User: The target is a helix-turn-helix protein from Eubacteriales.

Target sequence: MENKFASRLKILRMSHRMTQDQVANYLGASRQAIANYEHGKRECGIDSLIMLSDLFGVTVDYLVGHSDEKN

Starting nanobody, numbered sequentially along the chain: ELQLVESGGGLVQAGGSLTVSCAASGRTSSIIFLGWSRQAPGKERELVAGINIYGITNYADSVKGRFTISRDNAKNTLYLQMNSLKPEDTAMYYCAALVVLPGRGGGRRIEYYWGQGTQVTVSG

The two are predicted to dock like this:
Amino acid sequence: MENKFASRLKILRMSHRMTQDQVANYLGASRQAIANYEHGKRECGIDSLIMLSDLFGVTVDYLVGHSDEKN
Amino acid sequence: ELQLVESGGGLVQAGGSLTVSCAASGRTSSIIFLGWSRQAPGKERELVAGINIYGITNYADSVKGRFTISRDNAKNTLYLQMNSLKPEDTAMYYCAALVVLPGRGGGRRIEYYWGQGTQVTVSG
């Protein structure tokens, strides 16, 4: 099964012209954690999903690949 | 239109303490993250402490246990309390903010703002 969270996080970050450090700062995480998410090495917790949904203005369903609709 | 003005820098002896402040004005309701970065001569700028709109704090390993970030929302002011200062902490300290603004077509635009910095010099 394709890891849509990893790819969608990377695309969203880059389309908003953010560095991995800037996303990490927003989440209260390390840059390496963001790199691990974008490479599919690790999944983030529920709080981080909610924060990413708020940051990018997309649904949690979109972020995790349950829906292809950003809303 | 977001303005960040740092103050409180100065000269302090090793082992001493100092508090730096950052006053934010303008579009302060759009801020999603506030932080302190520092840049020493010949080095790259590094984030040392941050706080997001959920109150989650983050610190560089080099300052954990010595520095404390806090925010006074009523005054729109960010603080960094620096204790047990070392000569390696000598740097220009910059306040930084991430803001979310409306983008074209109803999307989002995320921008990073910096102040002019306040110098902290640790002797000894």
């Amino acid at each position: 099964m394709e890891n849509k969270f990893a790819s969608r996080l990377k695309i969203l970050r880059m389309s908003h012209r953010m560095t991995q450090d800037q996303v990490a700062n927003y989440l209260g995480a390390s840059r390496q954690a963001i790199a691990n998410y974008e490479h599919g090495k690790r999944e983030c917790g529920i709080d981080s999903l909610i924060m990413l949904s708020d940051l990018f203005g997309v649904t949690v369903d979109y972020l995790v690949g349950h829906s292809d609709e950003k809303n | 239109e977001l303005q960040l003005v740092e103050s409180g820098g100065g000269l302090v002896q090793a082992g001493g303490s100092l508090t730096v402040s950052c006053a934010a004005s303008g579009r302060t309701s759009s801020i999603i993250f506030l932080g302190w970065s520092r840049q020493a001569p010949g080095k790259e700028r590094e984030l040392v402490a941050g706080i997001n709109i959920y109150g989650i704090t983050n610190y560089a390993d080099s300052v954990k246990g010595r520095f404390t970030i806090s925010r006074d929302n009523a005054k729109n002011t960010l603080y960094l309390q620096m204790n047990s200062l070392k000569p390696e902490d000598t740097a220009m300290y910059y306040c930084a903010a991430l803001v979310v603004l409306p983008g074209r077509g109803g999307g989002r635009r995320i921008e990073y703002y910096w102040g002019q910095g306040t110098q902290v010099t640790v002797s000894g």

Reply: All structures and effects on binding here come from computation rather than measurement.

User: What does N52→D do in the nanobody's CDR2?

Reply: It is expected to reduce affinity sharply. N52 hydrogen-bonds to the backbone of target Y26, and the mutant has no reliable bound structure. Aspartate has a similar shape but is charged and lacks the amide's hydrogen-bond donor, which this site may need. The starting design remains the baseline.

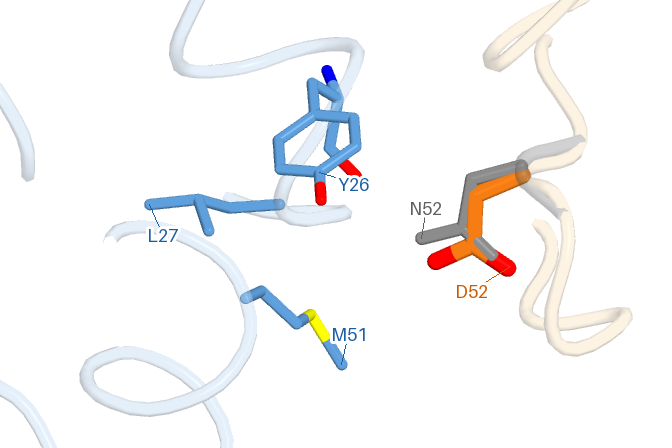
N52→D is overlaid on the earlier pose, with the old side chain gray, the new one orange and target Y26, L27 and M51 blue. The close-ups each come from a single predicted structure, whose polar contacts are dashed; some don't hold up in repeat predictions, and the text doesn't count them.

User: And F33→L, in CDR1?

Reply: Predicted affinity is essentially unchanged, so F33 stays. Phenylalanine rests against target N25, while leucine touches both N25 and Y26. An aromatic ring seems dispensable here.

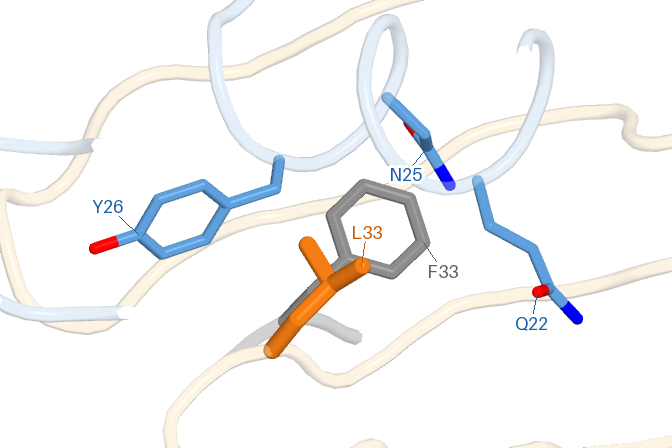
F33→L is shown beside target Q22, N25 and Y26.

User: How does L98→F fare in CDR3?

Reply: The substitution is computed to be unfavorable and is dropped. Leucine contacts target M18, and phenylalanine also reaches Q22 and Y26. Touching more residues need not mean fitting better, and the rigid ring may be too bulky.

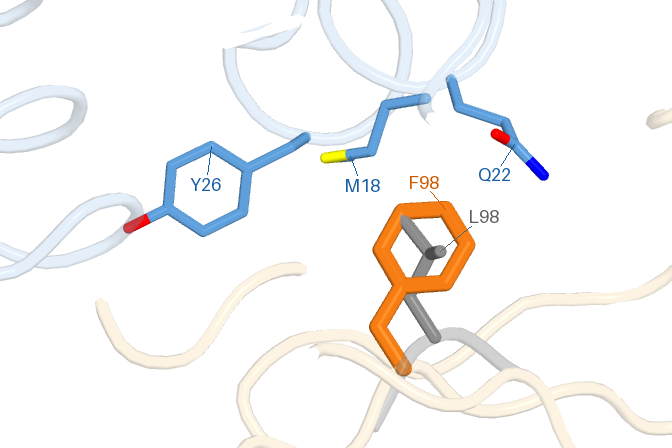
L98→F is shown with target M18, Q22 and Y26.

User: What about L98→P?

Reply: Predicted affinity decreases greatly, and L98 is retained. The mutant cannot be placed on the target with confidence. Proline restricts the backbone and removes its NH, so it may distort the base of CDR3 as well as giving up leucine's contact with target M18.

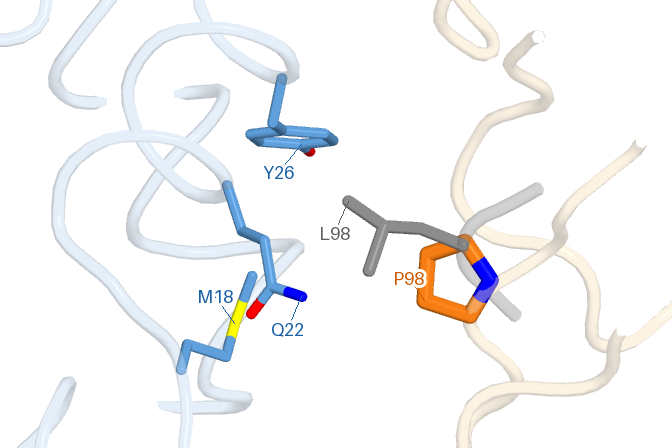
L98→P appears near target M18, Q22 and Y26.

User: Suppose N52→G, L98→K, I110→W and Y112→L come together?

Reply: Together they are computed to be highly unfavorable, and none is kept. In the baseline, N52 bonds to the target backbone, Y112 meets target Q22, and L98 and I110 share target M18, with I110 also covering H16, L55 and F56. The mutant yields no dependable complex. Adding charge and bulk at that largely hydrophobic patch could be costly, but no single substitution can be blamed.

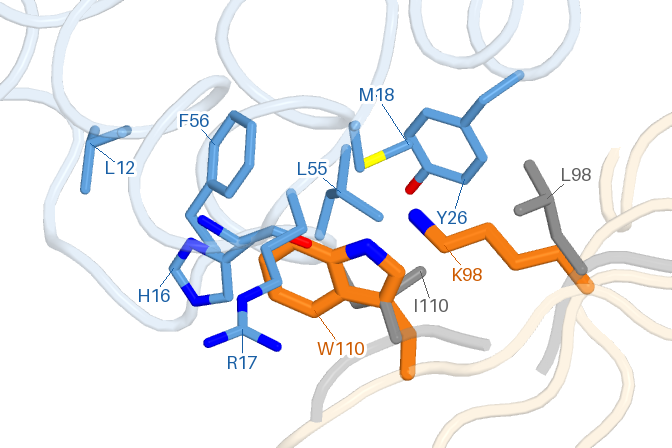
I110→W and L98→K are overlaid on the earlier pose near target H16, M18, Y26, L55 and F56.

User: What happens with I32→K in CDR1?

Reply: Predicted affinity increases, making this mutant the baseline. Both side chains lie against target Y26, while binder L98 loses its contact with target M18. Lysine may suit the site by offering a hydrocarbon stem to the ring and a charged tip to water, though the contacts do not explain the gain.

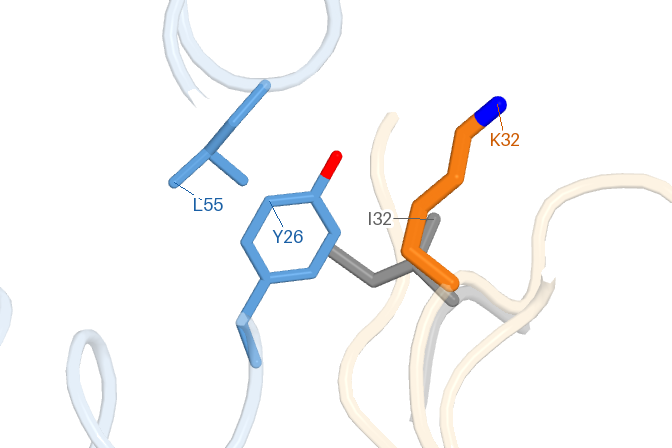
I32→K is shown with target Y26 and L55.

User: With K32 in place, what does F33→M do?

Reply: It is expected to reduce affinity, so F33 stays. Either residue touches target N25 and Y26. Binder N58 gains a hydrogen bond to target N25, and binder L98 gains contact with target M18 and Y26, so lost contacts are no explanation. Methionine's flexibility may carry a cost.

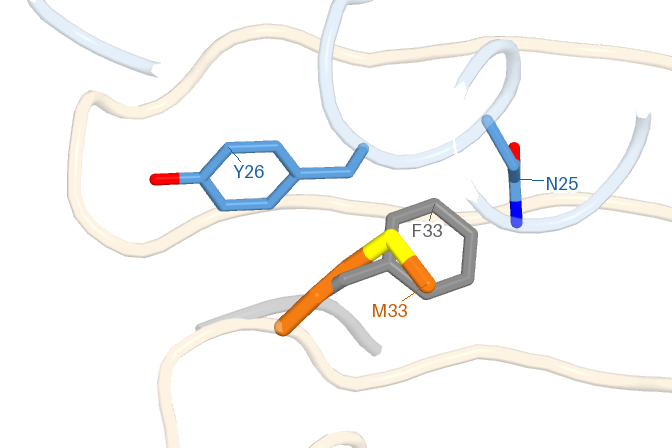
F33→M appears beside target N25 and Y26.

User: And K32→N?

Reply: This substitution is computed to be favorable and joins the baseline. Asparagine keeps the contact with target Y26, and binder R108 now also leans on target L55. Position 32 evidently accommodates a small, neutral polar residue, although the source of the gain is unclear.

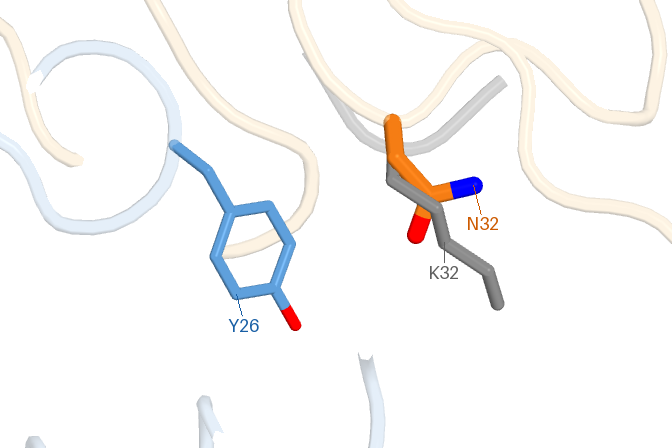
K32→N is shown against target Y26.

User: What is the effect of I53→S in CDR2?

Reply: It is computed to be roughly neutral, and the baseline keeps I53. Neither side chain touches the target consistently, which probably explains the indifference to size and polarity.

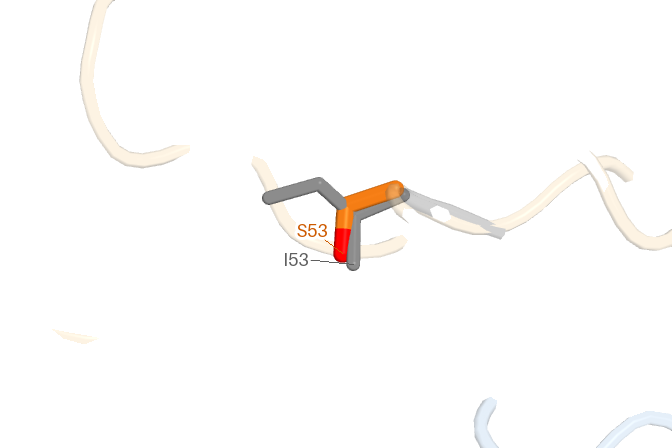
I53→S is shown with no target residue close enough to draw.

User: How about F33→Y, N52→D, N58→E and I110→V together?

Reply: Predicted affinity decreases steeply, so the baseline stands. The original residues contact target N25, the Y26 backbone, G28 and the patch around L55, respectively, whereas the mutant has no trustworthy binding mode. N52→D was very unfavorable alone and may be enough to explain this, but the others could contribute.

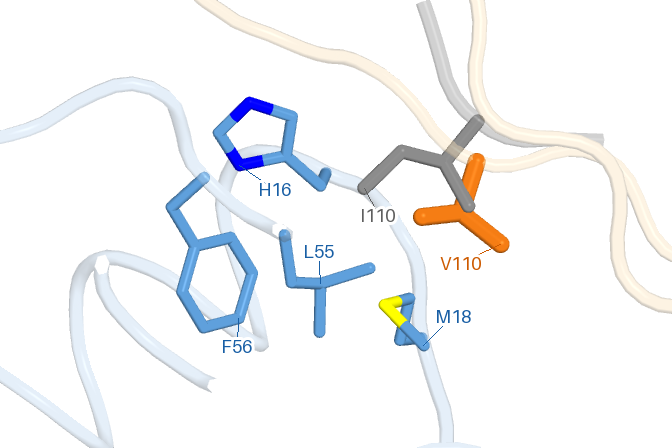
I110→V is overlaid on the earlier pose beside target H16, M18, L55 and F56.

User: And the combination N52→F, I56→L, N58→V and L98→F?

Reply: It is expected to reduce affinity greatly and is discarded. In the baseline, I56 touches target M51, N58 touches G28, and L98 touches M18 and Y26. The mutant's placement is too uncertain to assign contacts. Phenylalanine cannot supply N52's side-chain hydrogen bond, and L98→F was already unfavorable alone, so both are plausible causes.

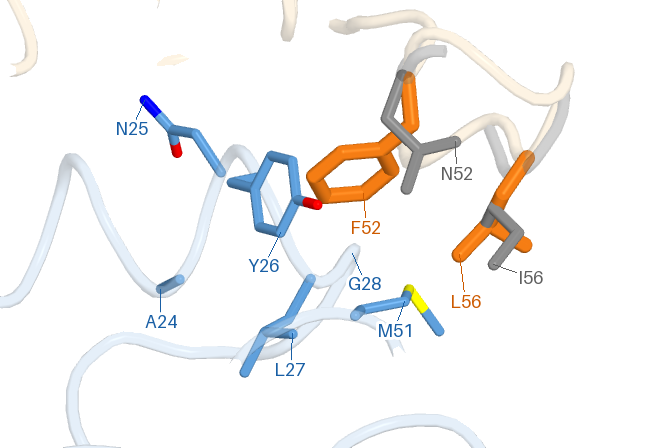
N52→F and I56→L are overlaid on the earlier pose near target N25, Y26, L27, G28 and M51.

User: What do N32→K, I53→S, T57→I and R109→I do as a set?

Reply: They are expected to enhance affinity, and all four enter the baseline. Residue 32 still rests on target Y26, while the other three positions make no lasting target contact before or after. Binder Y54 loses its hydrogen bond to target Y26, and binder R108 loses its packing and hydrogen bond with target L55. These changes do not account for the improvement. An effect on loop shape is possible, but no one substitution can take the credit.

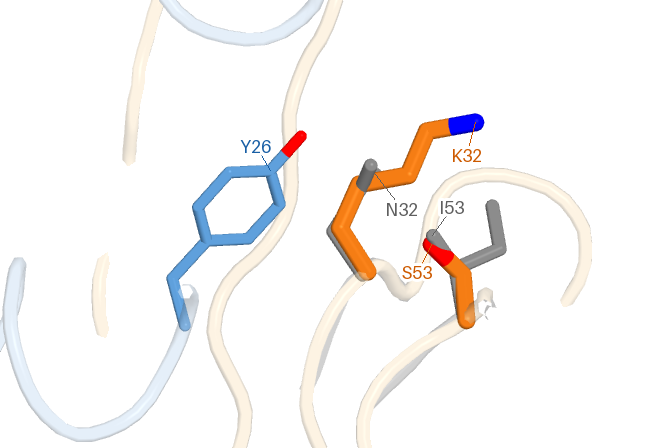
N32→K and I53→S are shown with target Y26.

User: What does Y112→D do in CDR3?

Reply: Predicted affinity decreases, and Y112 is kept. Tyrosine lies against target Q22 and hydrogen-bonds to N25. Aspartate makes only a hydrogen bond to Q22, and binder L98 loses touch with target Y26. The new bond apparently cannot replace the ring's surface and reach.

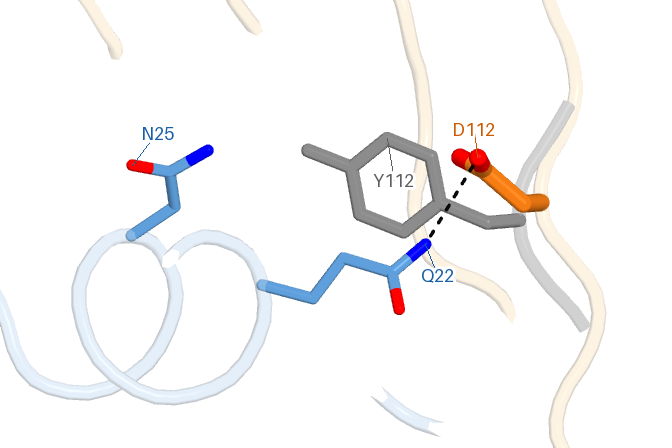
Y112→D appears beside target Q22 and N25.

User: How does a mutant with F33→W, R108→L, I110→T and Y112→F compare?

Reply: It is computed to be strongly unfavorable and is not carried forward. R108 hydrogen-bonds to target H16 through its own backbone, bonds to the backbone of D54, and lies over F56 and G57; leucine keeps only the G57 contact. T110 still meets target H16 and M18 but gives up L55 and F56, and F112 lacks the hydrogen bond to target N25. W33 gains a bond to that residue's backbone, but the combined losses in CDR3 probably outweigh it.

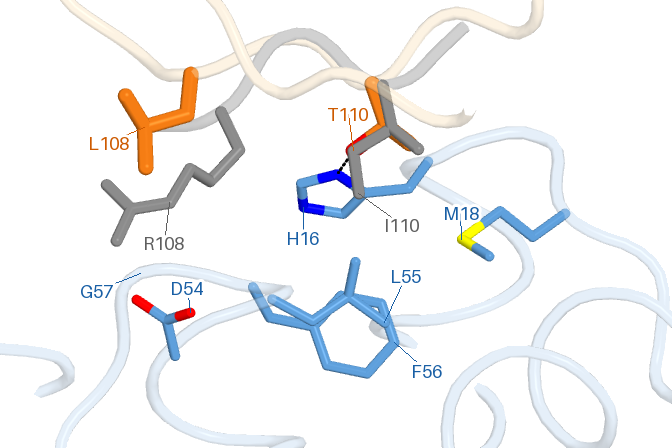
R108→L and I110→T are shown with target H16, M18, D54, L55, F56 and G57.

User: What about V100→W, also in CDR3?

Reply: Predicted affinity decreases markedly, so V100 stays. Valine only grazes target L55, and tryptophan merely brushes D54. Binder R108 gains a hydrogen bond to the target L55 backbone, while binder Y54 loses its packing against target Y26. The large indole may disturb neighboring loops while adding little contact itself.

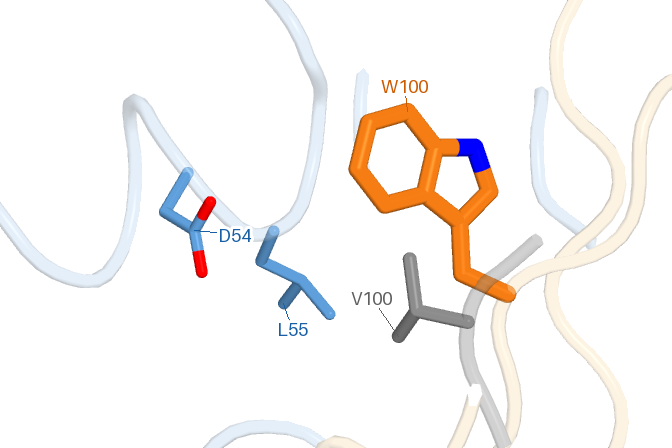
V100→W appears near target D54 and L55.

User: And L98→F on the present baseline?

Reply: Here it is expected to reduce affinity severely, and leucine is retained. The ring keeps target M18 and Y26 and adds L55. However, binder K32, F33 and Y54 all lose their packing against target Y26, while only N52 gains some. As before, excess bulk is a reasonable inference.

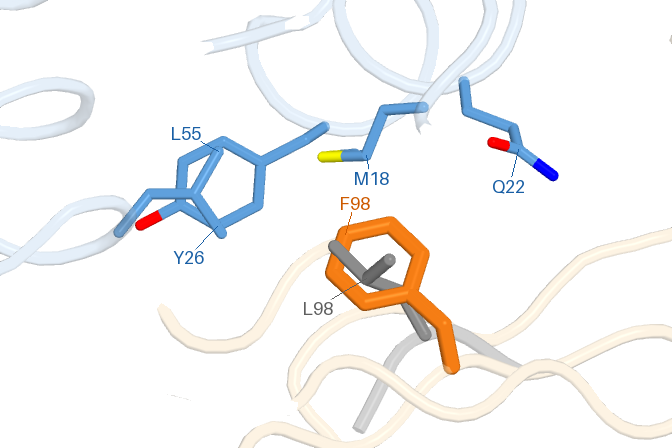
L98→F is shown among target M18, Q22, Y26 and L55.

User: Which design ranks highest overall?

Reply: It is the mutant carrying I32→K, I53→S, T57→I and R109→I relative to the start. Its predicted affinity is much higher, and its interface is modelled with confidence.

Final sequence: ELQLVESGGGLVQAGGSLTVSCAASGRTSSIKFLGWSRQAPGKERELVAGINSYGIINYADSVKGRFTISRDNAKNTLYLQMNSLKPEDTAMYYCAALVVLPGRGGGRIIEYYWGQGTQVTVSG

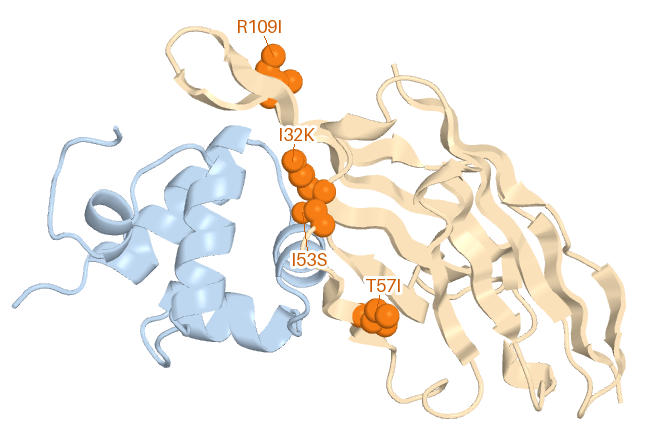
The final complex is shown with the target pale blue, the binder pale orange and side chains that differ from the start as orange spheres.

User: What does this target want from a binder?

Reply: The predictions favor surrounding target Y26 with binder residues 32, 33, 54 and 98, while N52 hydrogen-bonds to its backbone. Position 32 does better with lysine or asparagine than isoleucine, 33 accepts phenylalanine or leucine, and 98 prefers leucine. Binder Y54 also bonds to target D54 and joins I56 against target M51, while binder L47 and N58 touch target N25 and G28, respectively.

In CDR3, the favored arrangement has hydrophobic I110 on target H16, M18, L55 and F56, the long R108 reaching the target D54 backbone, and aromatic Y112 spanning target Q22 and N25. Support for R108 and I110 comes only from contacts and combined substitutions.

The predictions argue against aspartate at 52 or 112, methionine at 33, proline at 98, and large aromatic rings at 98 or 100. Preserving the fit around target Y26 appears to matter more than adding contacts.